Scientist: How does the starting design sit? It is a 68-residue minibinder against a PaaI family thioesterase from Nocardioides.

Target: MVAAHAFDRRHEGAPGIAHGGALATVIDDLYGFLQYLVGGPAVTRRLEIEYLQPVLLDVTYRLEAHLTGRDGRRLQVEATITDPEGQRVLTSTAMFVLVDVAHFAAAYARSLESAITKTAEETGGPRGVEREPRP

Starting binder: GPSFFERLYEAFRRRDPETFKRLSKNFSKEQKEKAAKKVLKKAEKRFKFSPEDSERLEETLKEMLGLA

A model of the two together, with the target as the first chain:
């Protein structure tokens, strides 16, 4: 997965610099979108981030994330943020645990069914009574 | 409160397929197609994805809505 992103003043930590917590949130969100492409919805088990250089506000960065390994319901991923000059400003690794097969493409659903018979899986999430959509 | 499509996007972003399904359960086929595009548009405001990744995300949204 490849994306471009610019941090704005809503993410400011030190003056002109993106806050480290905002960077972690952006990386976790990027991993969330990646999961839909490589296995489906999963919960974060571990998130590791190395902050290599200050990330400047209003500069467009290149974000990359990909699957590095899979072991049953466990997804291993890594991500980088790269500045316009090609320098890495952040690296990350993470592990996620897949939670629901009913919402995946058929190919992924068969793989997940094998993993479910070996490990317990919680299919509960936040629930609520929501308004129906407008037609 | 947040709009219905904003709540649908948040369920997608937070990896909550049960809530996503409940919010969209009564959509017509046309409403499901519209919802997939609207949720994708919100995701594209978060990240400017490559065209290939945007297309794959839209396909996943359609599958979660029951179009595929």
């Amino acid at each position: 997965m490849v994306a471009a992103h610019a941090f704005d003043r809503r993410h400011e930590g030190a003056p002109g610099i993106a806050h480290g917590g905002a960077l972690a949130t952006v990386i976790d969100d990027l991993y969330g979108f990646l999961q839909y492409l490589v296995g489906g919805p999963a919960v974060t088990r571990r998130l590791e981030i190395e902050y290599l250089q200050p990330v400047l506000l209003d500069v467009t960065y290149r974000l990359e994330a990909h699957l590095t390994g899979r072991d049953g319901r466990r997804l291993q991923v890594e991500a980088t943020i790269t500045d316009p000059e090609g320098q890495r400003v952040l690296t990350s690794t993470a592990m996620f645990v897949l939670v629901d097969v009913a919402h995946f493409a058929a190919a992924y659903a068969r793989s997940l069914e094998s993993a479910i018979t070996k490990t317990a899986e919680e299919t509960g999430g936040p629930r609520g009574v929501e308004r129906e959509p407008r037609p | 409160g947040p709009s219905f499509f904003e709540r649908l996007y948040e369920a997608f972003r937070r990896r909550d397929p049960e809530t996503f399904k409940r919010l969209s359960k009564n959509f017509s086929k046309e409403q499901k197609e519209k919802a997939a595009k609207k949720v994708l548009k919100k995701a594209e405001k978060r990240f400017k994805f490559s065209p290939e990744d945007s297309e794959r995300l839209e396909e996943t949204l359609k599958e979660m809505l029951g179009l595929a």

Colleague: All structures and binding effects here are inferred by computation, not observed. The binder gathers hydrophobic side chains around target F33, Y36 and L37, and its R13, R15 and R46 form salt bridges with target D28 and D29. Its loop at 48–50 makes backbone hydrogen bonds to the target's N-terminal strand.

Scientist: With that as the parent, what does F4→L + R15→L do?

Colleague: The predicted effect is strongly negative, with no reliable pose. Binder F4 has no steady contact, whereas R15 pairs with target D28 and lies against G32 and Q35. Losing that charge is the likelier cause, though the swaps come together.

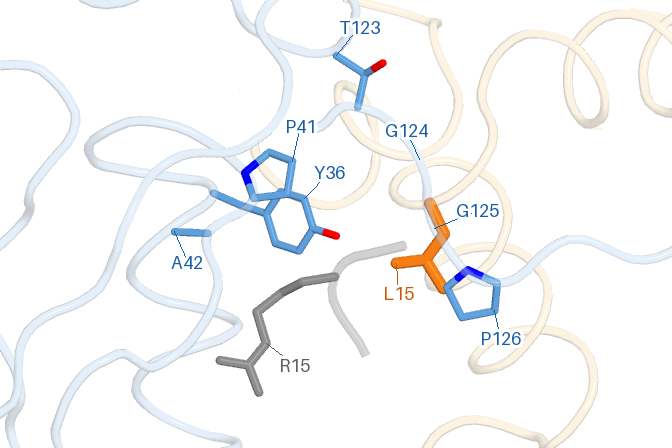
R15→L laid onto the parent's pose near target Y36 and P41, with the old side chain gray, the new one orange and target residues blue. Each close-up shows one of several predicted models, with close polar atoms joined by dashes; the text follows the consensus of the predictions, so the two can differ.

Scientist: And F4→D?

Colleague: It is predicted to be neutral. Neither side chain engages the target steadily, and binder Y9 slips off target F33 without evident cost. The parent stays.

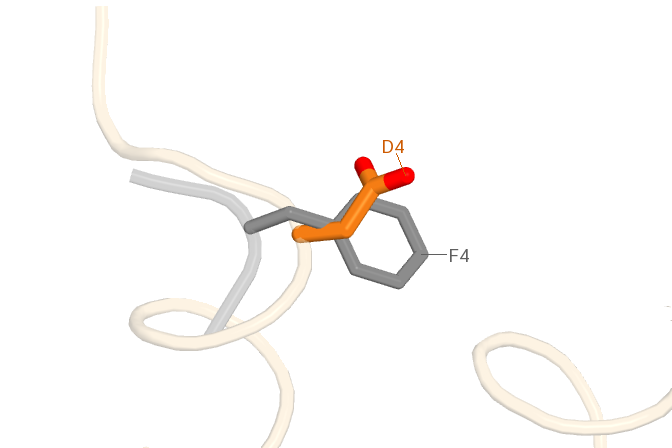
F4→D, with the old binder laid onto the new pose and no target residue close enough to draw.

Scientist: What about R13→Q + R15→M in the binder's first helix and following loop?

Colleague: Predicted affinity falls steeply, and the placement becomes uncertain. Both replacements are uncharged, so neither can keep the arginines' salt bridges to target D29 and D28.

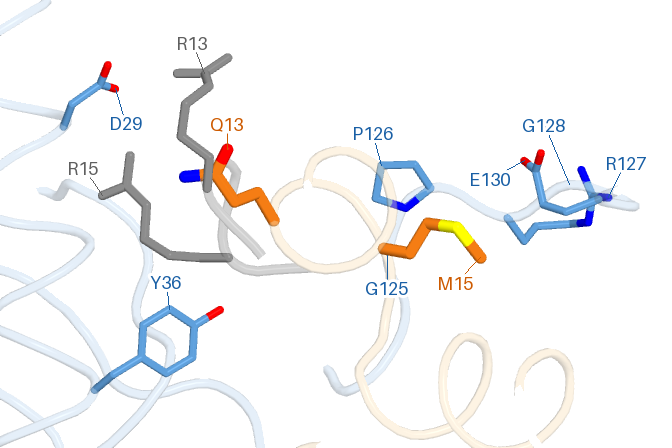
R13→Q + R15→M laid onto the parent's pose, near target D29 and Y36.

Scientist: How does F27→W + L57→T fare?

Colleague: It is predicted to be highly deleterious, with no dependable pose. Binder F27 has no steady contact, but L57, in helix 4, rests on target M1, F33 and L37. Small, polar threonine probably fills that space poorly, although the tryptophan could also disturb the binder.

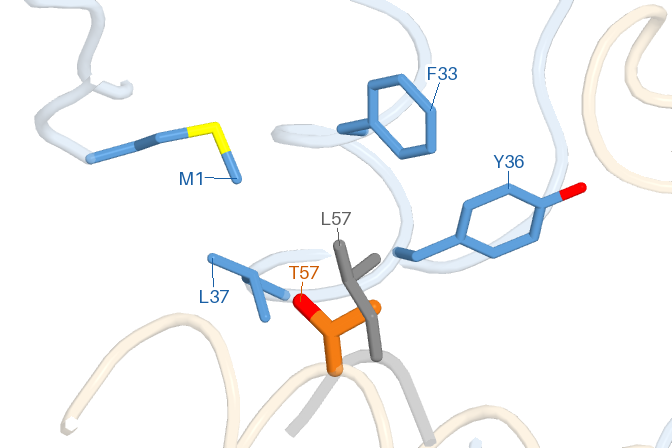
L57→T beside target M1, F33, Y36 and L37.

Scientist: And N26→E + L57→H?

Colleague: This mutant is inferior by the score. The pose shifts, and histidine keeps target F33 and L37 but loses M1, perhaps a poor fit for this greasy patch. Binder E26 only grazes target R134, and a new salt bridge from binder R7 to target E132 does not rescue the mutant.

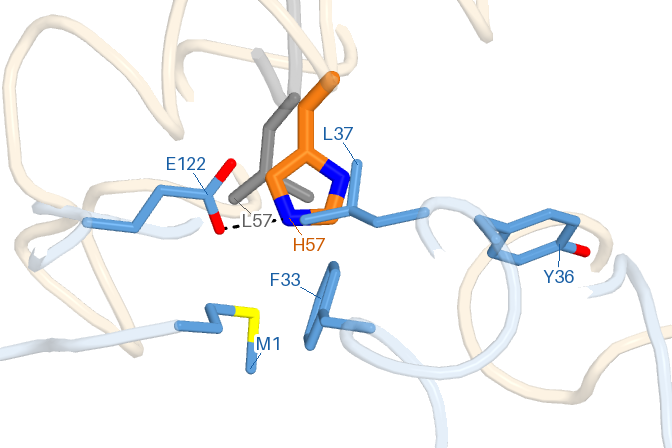
L57→H among target M1, F33, Y36 and L37.

Scientist: What happens with F4→H + F27→L?

Colleague: The pair is predicted to be harmless. Neither position holds the target before or after. The pose moves and binder M64 reaches target F104, but the parent is kept.

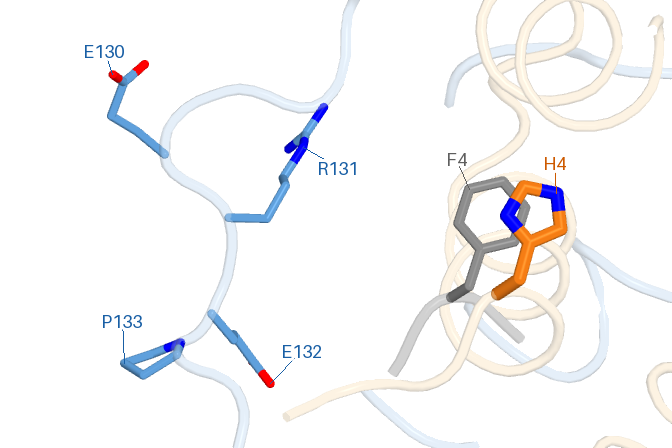
F4→H near target residues E130 to P133.

Scientist: What of Y9→V + R15→I?

Colleague: The predicted effect is severely negative, leaving no trustworthy pose. The swaps remove binder Y9's ring from target F33 and R15's charge from target D28. Every mutant so far lacking R15 fares this way, which implicates it, though it never changes alone.

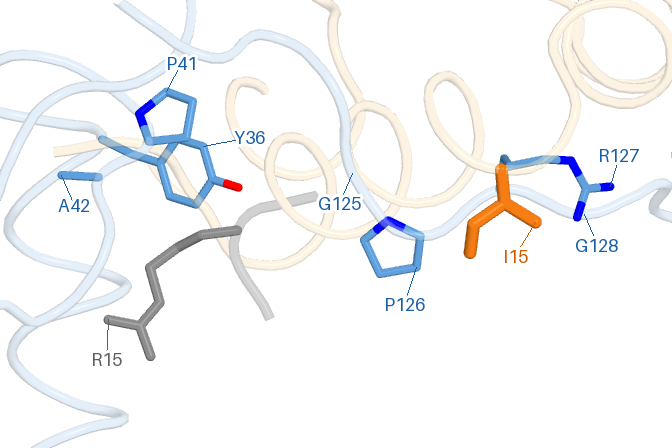
R15→I laid onto the parent's pose, near target Y36, P41 and A42.

Scientist: Does K48→E matter?

Colleague: Predicted affinity is about level, so the parent stands. Despite a shifted pose, glutamate keeps lysine's packing and backbone hydrogen bond with target A4. A main-chain bond plausibly cares little about side-chain charge.

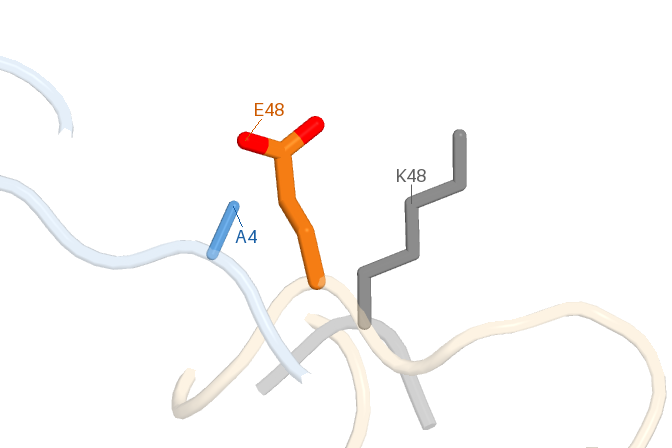
K48→E next to target A4.

Scientist: And Y9→D + A11→L, both in helix 1?

Colleague: That is predicted to be very harmful, and the binder has no convincing placement. Binder Y9 lies on target F33, while A11 just brushes Y36. An acid may be unwelcome near that ring, or the larger leucine may crowd its surroundings.

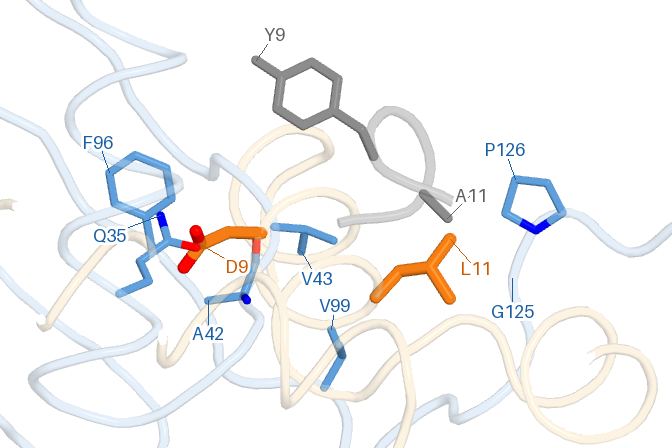
Y9→D + A11→L laid onto the parent's pose, near target Q35, A42 and F96.

Scientist: What does the loop swap F47→L give?

Colleague: It is predicted to be beneficial, and the mutant becomes the parent. In a shifted pose, leucine keeps target H5, L30 and F33 but gives up phenylalanine's contacts with A3, V26, D29 and L63. Those losses don't explain a gain; perhaps the smaller side chain seats more comfortably.

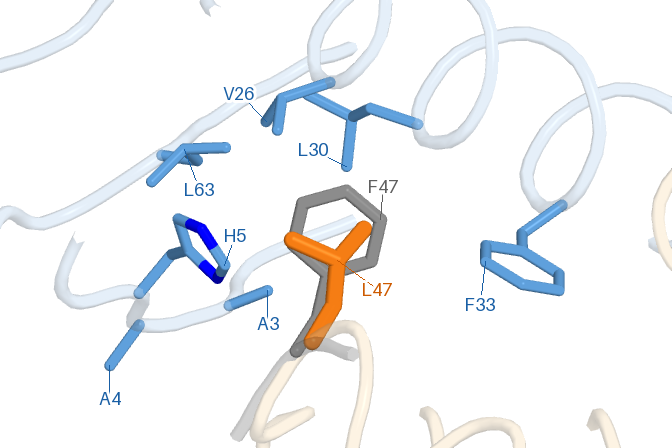
F47→L near target H5, L30 and F33, with the old binder laid onto the new pose.

Scientist: How about E18→V + K21→Y in helix 2?

Colleague: Predicted affinity rises, and both swaps carry forward. The pose moves, and valine lacks the glutamate's contact with target F104. Tyrosine, however, settles on target L112 and A115, where lysine had no steady partner. That added hydrophobic packing may be the reason, but neither swap is isolated.

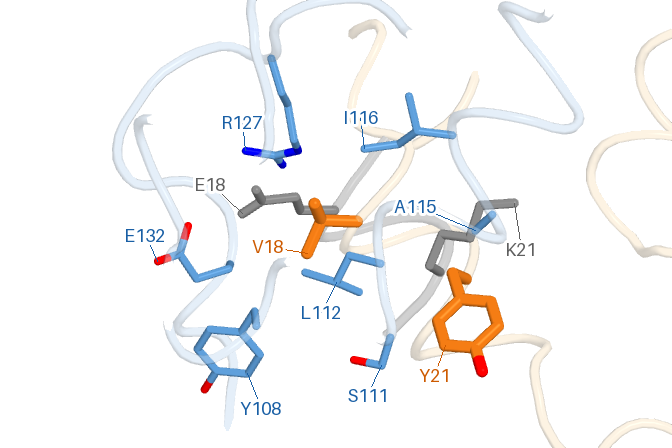
E18→V + K21→Y near target Y108, L112 and A115.

Scientist: And L57→Q?

Colleague: The predicted effect is negative. The pose shifts, and glutamine keeps target F33 and L37, even hydrogen bonding to F33's backbone, but loses M1. Together with the threonine and histidine mutants, this suggests that the site prefers a hydrophobic side chain.

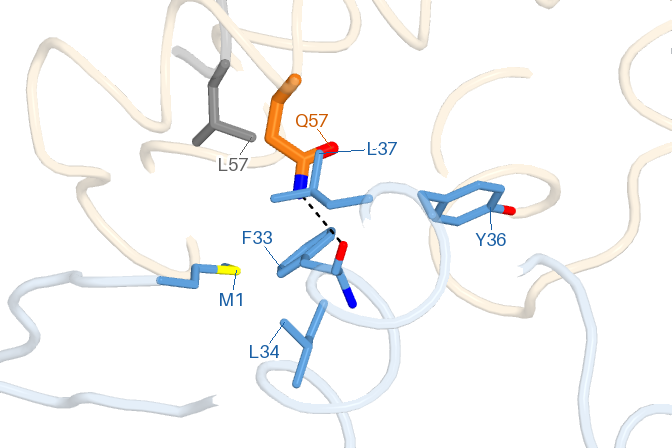
L57→Q beside target M1, F33 and L37.

Scientist: What comes of R46→Y + T60→V?

Colleague: They are predicted to be helpful, giving a new parent. At the end of helix 3, tyrosine trades arginine's salt bridge to target D29 for a hydrogen bond. It keeps the backbone bond to H5 and spreads its packing from V26 to H5, D29 and F33. Valine offers target Y36 a less polar surface than threonine did, and binder F49 gains target A3. Either swap could be responsible.

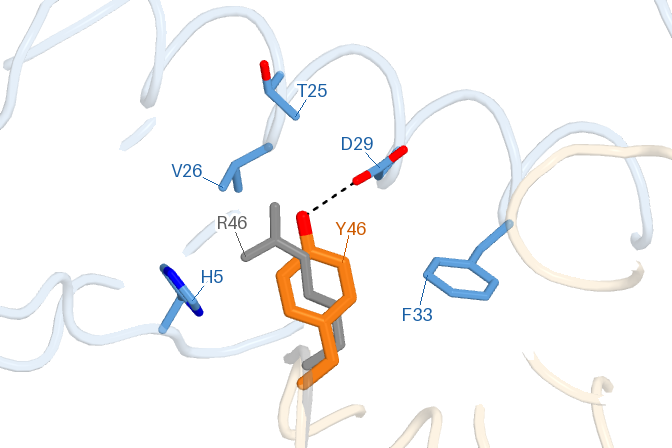
R46→Y among target H5, V26, D29 and F33.

Scientist: And K48→R?

Colleague: It is predicted to be neutral and is not retained. Arginine preserves the same packing and backbone bond with target A4, just as glutamate does.

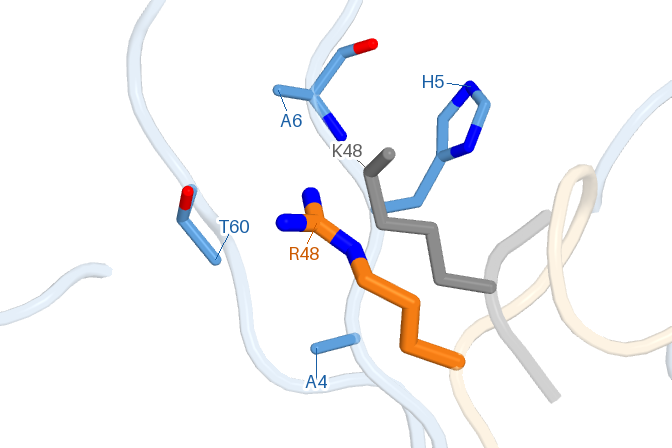
K48→R near target A4, H5 and A6.

Scientist: Where does Y9→E + F12→Y land?

Colleague: It is far inferior by the score. Binder Y9 only skims target F33 in this parent, and glutamate has no steady contact. Y12 keeps phenylalanine's contacts with target F33 and Y36, while binder Y46 loses its packing on target F33, and K48 its packing on A4. These changes hardly explain so large a drop, though both mutants with an acid at 9 fare badly.

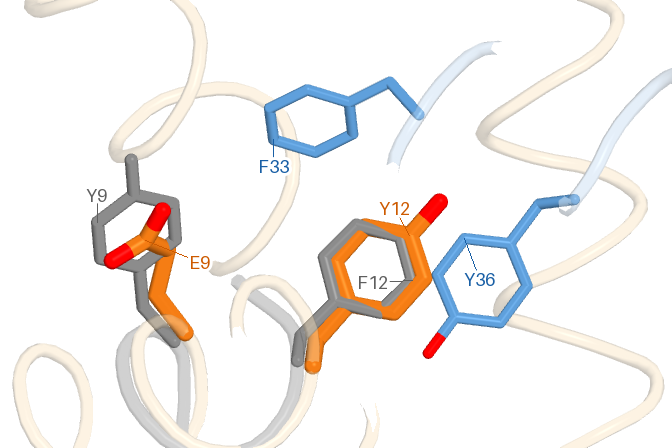
Y9→E + F12→Y near target F33 and Y36, with the old binder laid onto the new pose.

Scientist: What about F49→T?

Colleague: Predicted affinity falls. The phenylalanine covers target M1, A3 and F33, whereas threonine only brushes M1, V2 and A3. Binder Y46 also loses target F33, although L57 picks it up. The large ring seems needed to fill the space between the target's strand and helix.

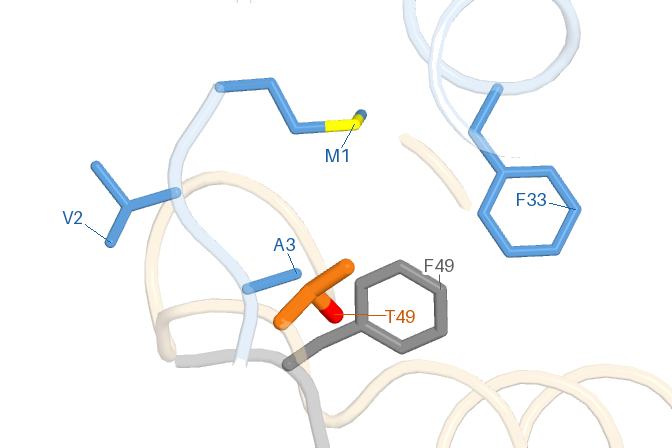
F49→T beside target M1, V2, A3 and F33.

Scientist: And Y21→K + D53→S?

Colleague: The combination is predicted to be deleterious. Binder Y21 rests on target Y108 in this parent, and lysine finds no steady contact. Serine keeps aspartate's hydrogen bond to the backbone of target V2 but loses the packing on M1. Either loss could matter.

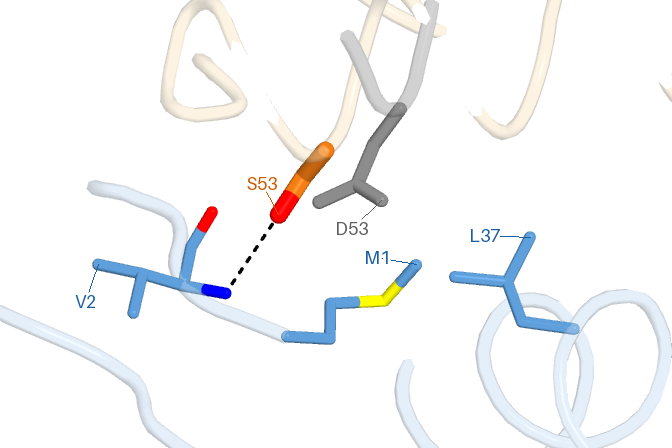
D53→S near target M1, V2 and L37.

Scientist: What does E6→D + S50→A do?

Colleague: It is predicted to be harmless, and the parent remains. Binder position 6 has no steady contact either way. Alanine keeps serine's bond to target V2, which runs between backbones and needs no hydroxyl.

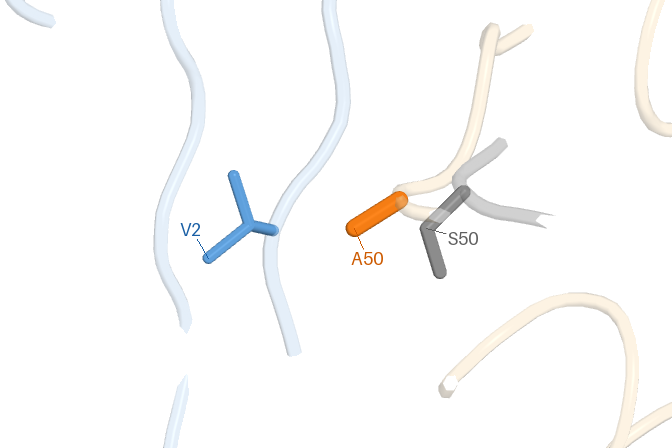
S50→A next to target V2.

Scientist: Which design is best overall?

Colleague: The one carrying E18→V + K21→Y + R46→Y + F47→L + T60→V. It is far superior to the start by the score, with a confidently predicted interface in which binder V18 meets target F104.

Final binder: GPSFFERLYEAFRRRDPVTFYRLSKNFSKEQKEKAAKKVLKKAEKYLKFSPEDSERLEEVLKEMLGLA

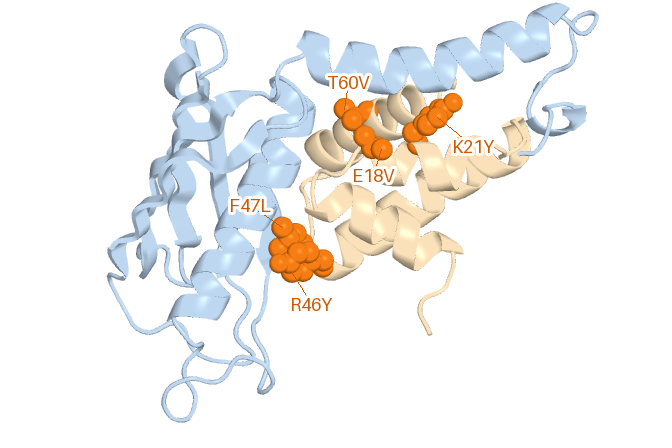
The whole final complex, with the target pale blue, the binder pale orange and side chains that differ from the start as orange spheres.

Scientist: So what does this target want from a binder?

Colleague: The predictions favor hydrophobic cover over target M1, F33, Y36 and L37. The clearest cases are leucine at binder 47 and 57 and phenylalanine at 49, with F12, V60 and M64 lying on target Y36. They also favor designs with arginines at 13 and 15 facing target D29 and D28, tyrosine at 46 by target H5 and D29, and tyrosine at 21 against the helix bearing target Y108, though these are only tested alongside other swaps.

Binder 48 and 50 hold the target's strand through their backbones and tolerate the side chains tried, as does position 4, away from the interface. The predictions argue against polar residues at 49 or 57 and, less certainly, against an acid at 9 or losing the charge at 15.